# Nanobody variants against a CENP-V/GFA domain-containing protein

The target is a CENP-V/GFA domain-containing protein from Phanerochaetaceae.

Target sequence: MSSKVSSDSWTGPPKWPEDAEIKEYAGGCHCKKFRFKFTHPIFENGGMKVTTCNCSICNQHGLYNIYVPQSRFELTSGSEDEMSKYQLAGKPSTHRFCPNCGSNMIVRWGDLVVVNVRAVDDIDVKGLDFFHLDGRNLF

Starting nanobody, numbered sequentially along the chain: EVQLVESGGGLVQTGGSLRLSCTASGSLDSFMAMGWYRQVPGTQYELVAGILFDDYAKYEDSVKGRFTISRDNAKNTLYLQMNSLKPEDTGMYYCAGIRWYTGEQSWGQGTQVTVSS

Here is the predicted structure of the unmutated complex.
Amino acid sequence: MSSKVSSDSWTGPPKWPEDAEIKEYAGGCHCKKFRFKFTHPIFENGGMKVTTCNCSICNQHGLYNIYVPQSRFELTSGSEDEMSKYQLAGKPSTHRFCPNCGSNMIVRWGDLVVVNVRAVDDIDVKGLDFFHLDGRNLF
Amino acid sequence: EVQLVESGGGLVQTGGSLRLSCTASGSLDSFMAMGWYRQVPGTQYELVAGILFDDYAKYEDSVKGRFTISRDNAKNTLYLQMNSLKPEDTGMYYCAGIRWYTGEQSWGQGTQVTVSS
Repeated sequence: MSSKVSSDSWTGPPKWPEDAEIKEYAGGCHCKKFRFKFTHPIFENGGMKVTTCNCSICNQHGLYNIYVPQSRFELTSGSEDEMSKYQLAGKPSTHRFCPNCGSNMIVRWGDLVVVNVRAVDDIDVKGLDFFHLDGRNLF
Repeated sequence: EVQLVESGGGLVQTGGSLRLSCTASGSLDSFMAMGWYRQVPGTQYELVAGILFDDYAKYEDSVKGRFTISRDNAKNTLYLQMNSLKPEDTGMYYCAGIRWYTGEQSWGQGTQVTVSS
């Protein structure tokens, strides 16, 4: 069942539009050691914007971010303990990537899983709408 | 869409305290980040304190240890507790928020803080 998930009482953060069309997505690293699925408002083809950030780590990794509540994210192959991790000292987020192929898949941030859209199946990144966050000047 | 309104500014003597409030017309969960900015006329806005949705906070160096940013999601209100105020803290203080996904910014109209010597 990869089309529509049941509506639920997700209230935030992030607060999603009440009328958003929710879709199930799948993805993973290039070598497929890790696979995942999640639900999120449609973000391709005129949907929700995908966030880029000019802070140094997001810029160097080329991250295309969407924000997924932990309750809506599930690994379907591999475990998070098997992923490599990188966390800057004093920063709240933890980057998780595949130790075999190097794919940057997710960032843990509070109760959110920040998913790198580059790791999501069947997404044409040229067709995405972006918001370019000035994260360097945010903090 | 979400409106922000500041209150709590005023005139205070050096060494005094004020608490600024920023009430939103909707849920603070609409914002990835919020902050307090200040401006002396003729200058650029200066970030005083910022807070992320997960309560990670950052302060401008001159206010560290004196100011505390916080929020109450149940009341849709962002706060700035300002202690040990100095004349250089004088300025117009603005509440601002940045929405998830779109980056749309919401700004209040400001509240004046004046610290007399």

All structures and binding outcomes described here are computed predictions, and none is an experimental measurement.

## S27N, L52N, F53L and G103M

Together, S27N, L52N, F53L and G103M are strongly disfavored by the calculation, so the starting design remains the template, the best design so far. In its CDR2, L52 lies against target W109 and F139, and F53 against P13, W109 and L112. Binder S27 and G103 only graze target K15 and F131, respectively. The variant cannot be placed reliably. Losing hydrophobic surface in CDR2 is a plausible cause, but no mutation is isolated.

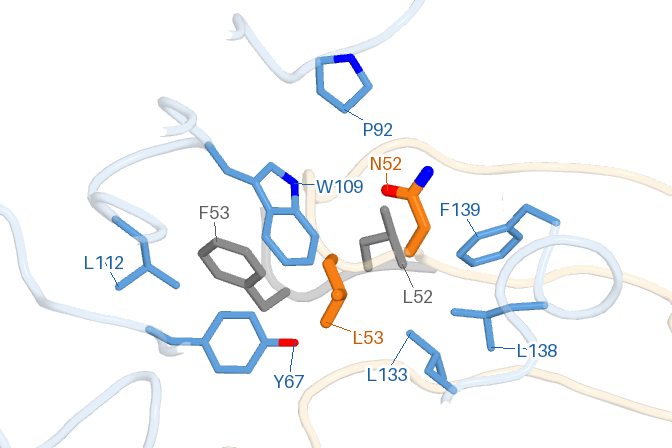
F53L and L52N overlaid on the earlier pose near target W109, L112 and F139, with old side chains gray, new ones orange and target residues blue. Each close-up shows one of several predicted models, with close polar atoms joined by dashes; some don't hold up in repeat predictions, and the text doesn't count them.

## F53R

The calculation disfavors F53R. Arginine retains contact with target W109 and L112, reaches W10, hydrogen-bonds to the W109 backbone and forms a salt bridge with D111. However, it leaves target P13, and binder M32 loses W109. The polar gains apparently do not repay the removal of a ring from this largely nonpolar site.

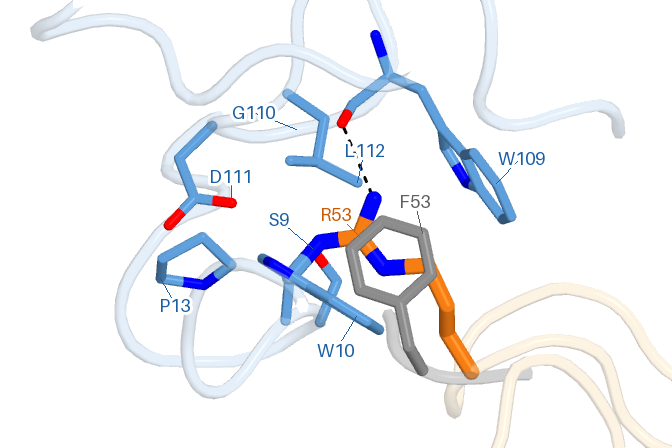
F53R beside target W10, P13, W109, D111 and L112.

## F53Y

F53Y is favored by the calculation and becomes the template. Tyrosine preserves the ring's contacts with target P13, W109 and L112 and adds hydrogen bonds to the backbone of W109, D111 and L112. Binder D54 also settles against W109. Unlike arginine, tyrosine supplies a polar group without giving up the aromatic ring, which may explain the gain here.

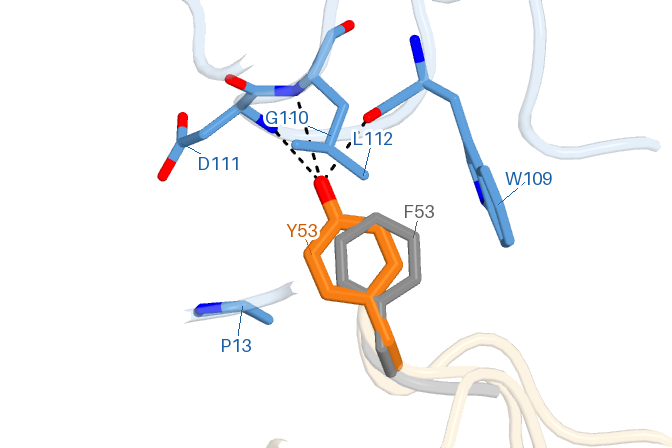
F53Y among target P13, W109, D111 and L112.

## L52E

With L52E, the variant is heavily disfavored and has no dependable binding pose. The template's leucine touches target W109 and F139. A carboxylate between these aromatic side chains would probably shed water without finding a compensating charge.

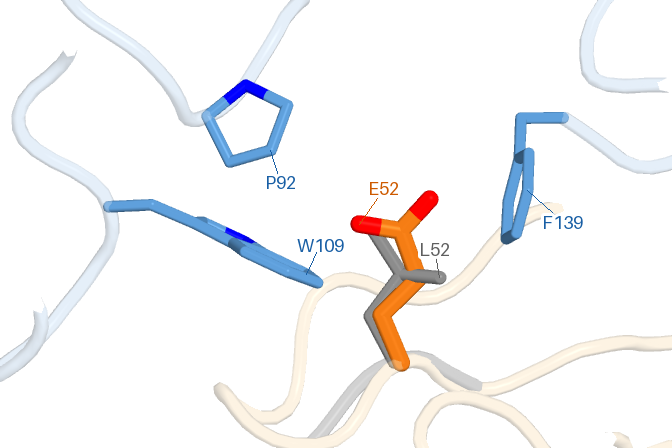
L52E overlaid on the earlier pose, near target P92, W109 and F139.

## G103P

G103P, in CDR3, is disfavored. Proline makes fuller contact with target F131 than glycine does, while binder Y101 loses its hydrogen bond to target W16. These small changes do not clearly explain the result, although proline may restrict the loop's backbone unhelpfully.

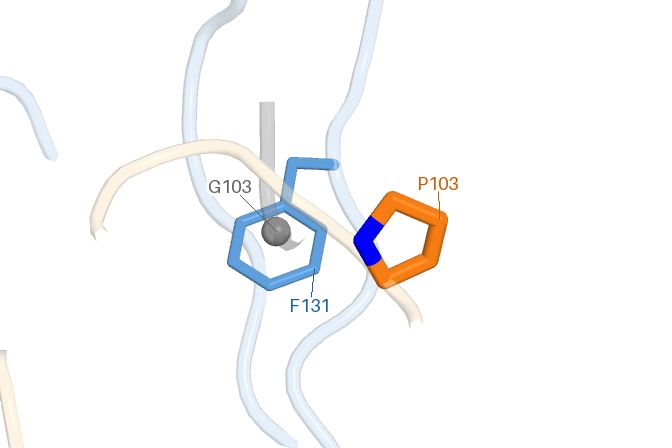
G103P next to target F131.

## M32L, A33I, L52S and G103W

The calculation disfavors the combination of M32L, A33I, L52S and G103W. In CDR1, L32 keeps methionine's contacts with target W109 and L133, and I33 adds L138 to alanine's contact with F139. Binder S52 retains W109 but loses F139. The bulky W103 spreads across target K49, T51, Y67 and F131, while binder Y101 withdraws from H40 and Y67. The tryptophan may crowd Y101, but the cost cannot be assigned to one mutation.

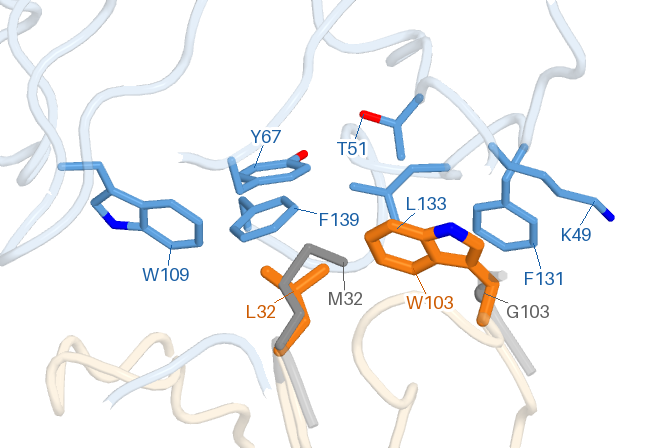
M32L and G103W with target K49, T51, Y67, W109, F131 and L133.

## G103R

G103R is strongly disfavored by the calculation. Where glycine only brushes target F131, arginine introduces a long, positively charged side chain, and no reliable complex emerges. Its size or charge may be hard to accommodate there, but there are no new contacts to test that idea.

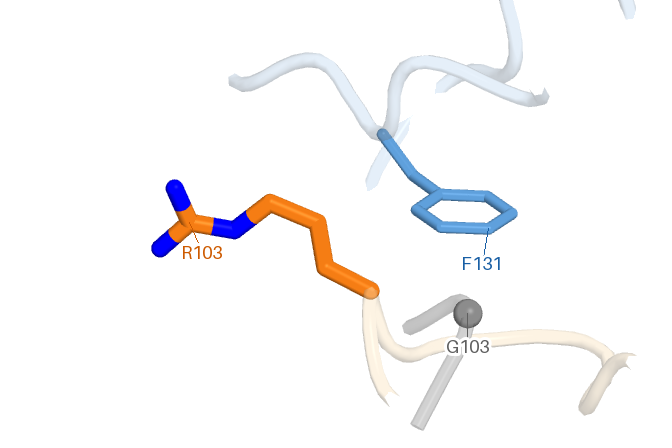
G103R and target F131.

## Y101P

Replacing the CDR3 tyrosine through Y101P is sharply disfavored. In the template, Y101 rests against target P14, W16, H40, M48 and Y67, hydrogen-bonding to W16, H40 and the Y67 backbone. Proline lacks both the broad ring and the hydroxyl, and it constrains the loop. Any of these differences could explain why the variant's pose is uncertain.

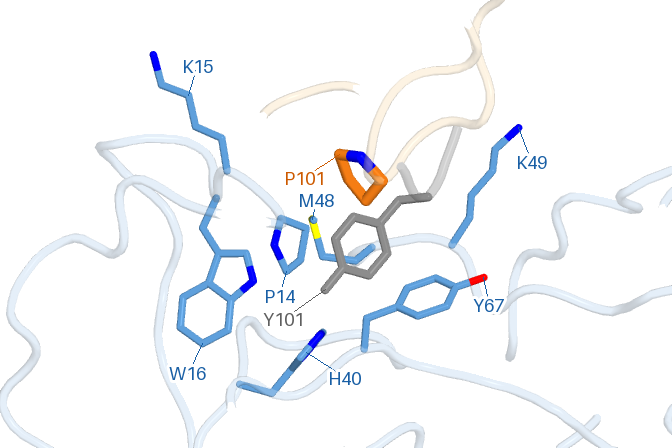
Y101P overlaid on the earlier pose, among target P14, W16, H40, M48 and Y67.

## D29L

The CDR1 mutation D29L is also strongly disfavored. Aspartate lies against target G12 and P13, whereas the leucine variant has no trustworthy placement. Such modest contacts do not explain so large a penalty. Aspartate may help shape CDR1 or suit a partly exposed position.

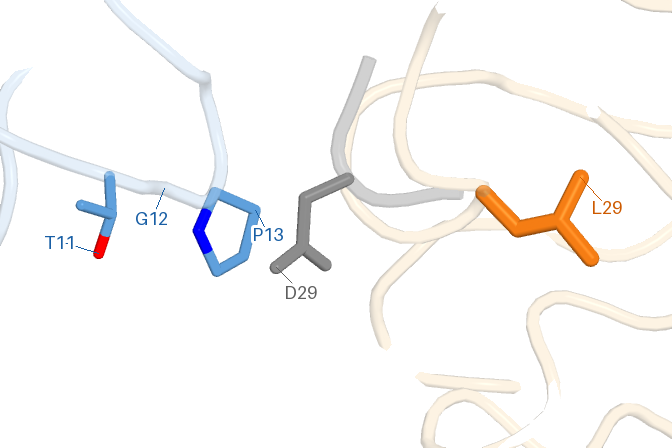
D29L overlaid on the earlier pose, beside target T11, G12 and P13.

## S30D, D55G, T102S and G103N

Taken together, S30D, D55G, T102S and G103N are favored by the calculation, and all enter the template. Binder D30 and G55 make no persistent target contact, and S102 is as marginal as the threonine it replaces. N103, however, lies along target F131, L133 and D134 and hydrogen-bonds to the backbone of H132 and D134. A compact amide is well suited to pairing with exposed backbone at a strand's edge.

Elsewhere, binder M32 gains target L138, L52 loses W109, and Y101 gains F131 while giving up its hydrogen bonds to W16 and H40. N103 is the most visible candidate for the improvement, but this variant does not separate it from its companions.

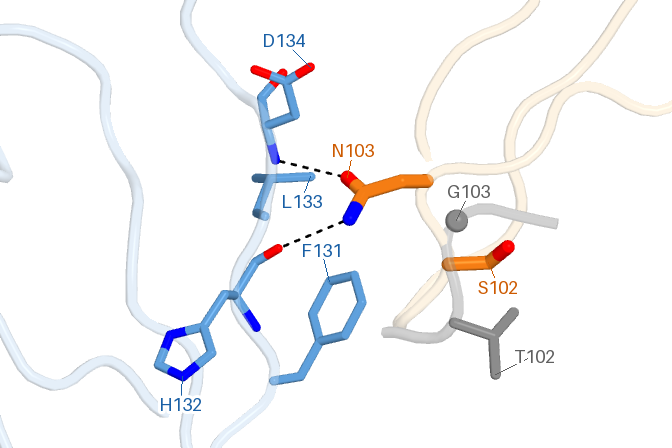
G103N and T102S beside target F131, H132, L133 and D134, with the old binder overlaid on the new pose.

## Y56D

Y56D, in CDR2, is strongly disfavored by the calculation. Tyrosine covers target K91 and P92, while aspartate still touches P92 and forms a salt bridge with K91. Further away, binder N103 loses its bond to the H132 backbone, M32 loses L138 and Y101 loses F131, although other contacts appear. A broad ring seems to serve this target loop better than a charge pair, which water can readily compete with.

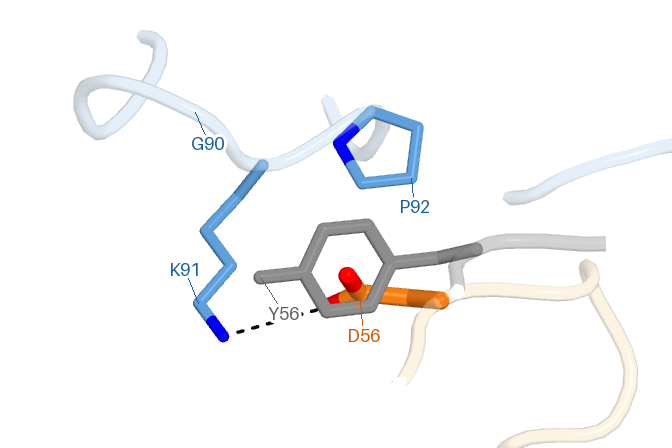
Y56D facing target G90, K91 and P92.

## Q105K

The calculation favors Q105K, which is carried forward into the template. The CDR3 glutamine has no lasting target contact, but lysine reaches F139, as does framework residue Y37. Binder D30 now forms a salt bridge with target K15, and the Y53 hydrogen bond shifts from the backbone of D111 to its side chain. Lysine's long aliphatic stem suits an aromatic neighbor, and its charge may complement the target chain's nearby C-terminus.

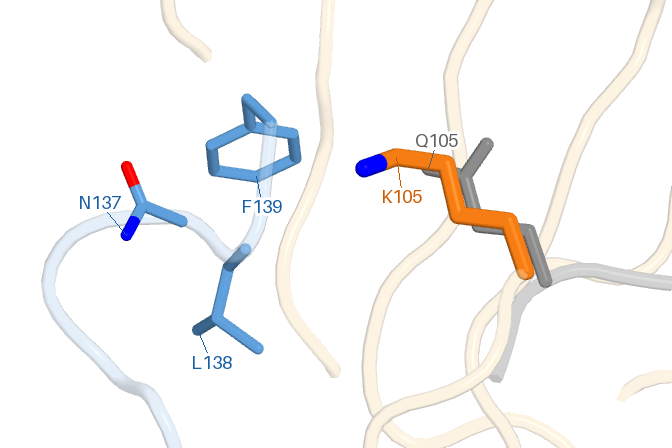
Q105K near target N137, L138 and F139.

## D54T

D54T is neither favored nor disfavored, and the template keeps aspartate. D54 touches target P92 and W109 and hydrogen-bonds to W109, whereas threonine contacts W109 and G110 without that bond. Binder K58 gains F139 and K105 bonds to the N137 backbone, while M32, Y53 and Y56 lose contact with L138, W109 and K91, respectively. These exchanges appear to balance.

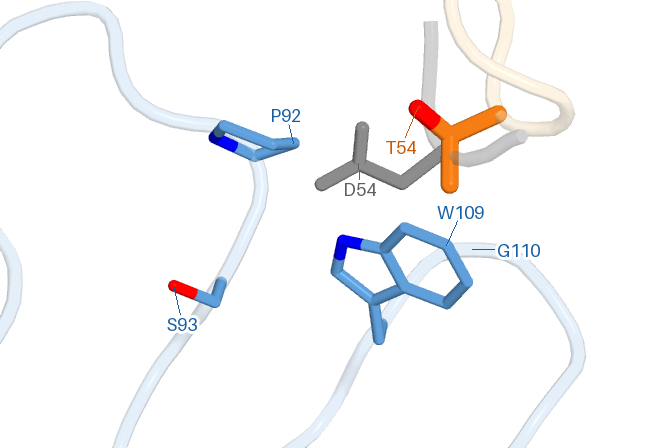
D54T with target P92, S93, W109 and G110.

## Y53F

The calculation is essentially indifferent to the reversion Y53F, so tyrosine stays. Phenylalanine keeps target P13, W109 and L112 but cannot hydrogen-bond to D111. Binder D30 loses its salt bridge with K15, while Y56 gains a bond to the G90 backbone. The hydroxyl's earlier advantage evidently depends on the surrounding sequence, and the ring seems the more constant requirement.

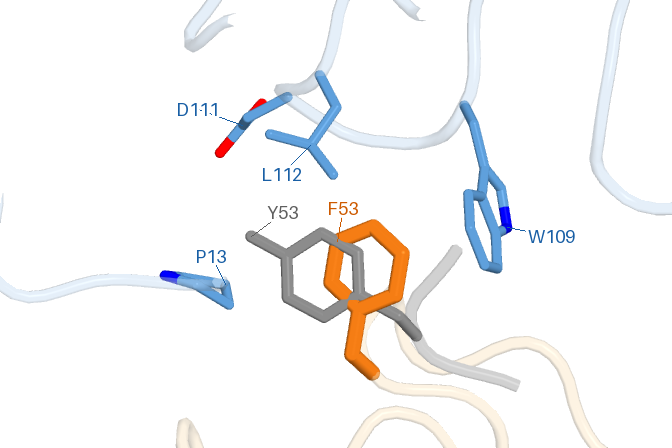
Y53F beside target P13, W109, D111 and L112.

## D29N, I51L, Y53G and N103G

The set D29N, I51L, Y53G and N103G is heavily disfavored, with no credible pose. Glycines remove both the ring facing target P13, W109 and L112 and the amide that bonds to the H132 and D134 backbone. The changes at binder D29, which touches P13, and I51, which skims F139, are chemically milder. The glycines are the likelier cause, though their effects cannot be separated from the rest.

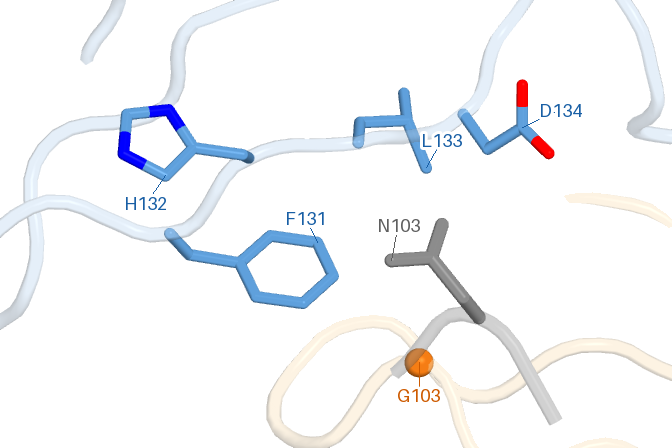
N103G overlaid on the earlier pose, along target F131, H132, L133 and D134.

## W100F

W100F comes out about level in the calculation, leaving tryptophan in the template. Phenylalanine retains this CDR3 position's contacts with target P14, Y67, W109 and L112 but loses P13. Binder K58 gains F139, and the salt bridge from D30 to target K15 disappears. A smaller aromatic ring appears sufficient for this hydrophobic site.

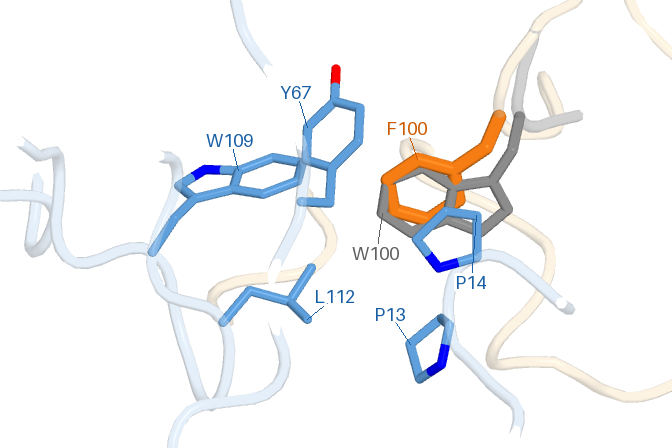
W100F among target P13, P14, Y67, W109 and L112.

## The final design and the target's preferences

The best design is the Q105K variant, which carries S30D, F53Y, D55G, T102S, G103N and Q105K. The calculation strongly favors it over the starting nanobody and predicts its interface with confidence.

Final sequence: EVQLVESGGGLVQTGGSLRLSCTASGSLDDFMAMGWYRQVPGTQYELVAGILYDGYAKYEDSVKGRFTISRDNAKNTLYLQMNSLKPEDTGMYYCAGIRWYSNEKSWGQGTQVTVSS

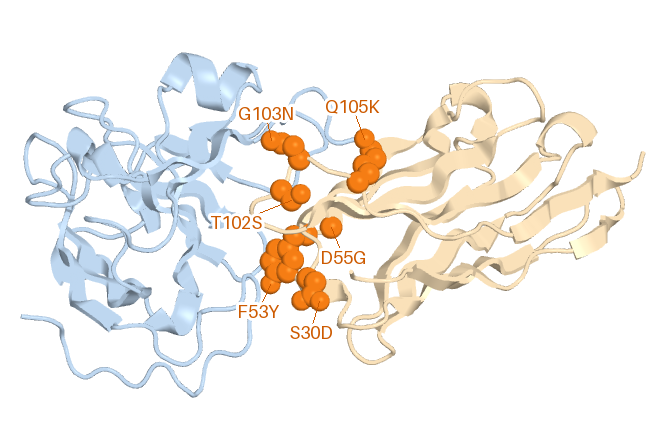
The final complex, with the target pale blue, the binder pale orange and side chains that differ from the start as orange spheres.

The predictions favor aromatic coverage of the target surface formed by P13, P14, Y67, W109 and L112. Tyrosine or phenylalanine serves at binder position 53 in the final background, as does tryptophan or phenylalanine at 100. Binder Y101 extends this coverage to target M48 and F131, and Y56 covers the G90 to P92 loop. Around target L138 and F139, the favored design offers hydrophobic contact from M32, A33, Y37, L47, L52 and I98, together with lysine at 105.

Among polar residues, the predictions favor keeping aspartate at binder 29 and, as part of a joint change, placing asparagine at 103 against the backbone of target H132 and D134. Position 54 accepts aspartate or threonine, and the salt bridge from binder D30 to target K15 appears dispensable.

The changes to avoid, by these predictions, are glutamate at binder 52, leucine at 29, proline at 101, and proline or arginine at 103. Trading the rings at 53 or 56 for charged side chains is also disfavored, even when a salt bridge forms.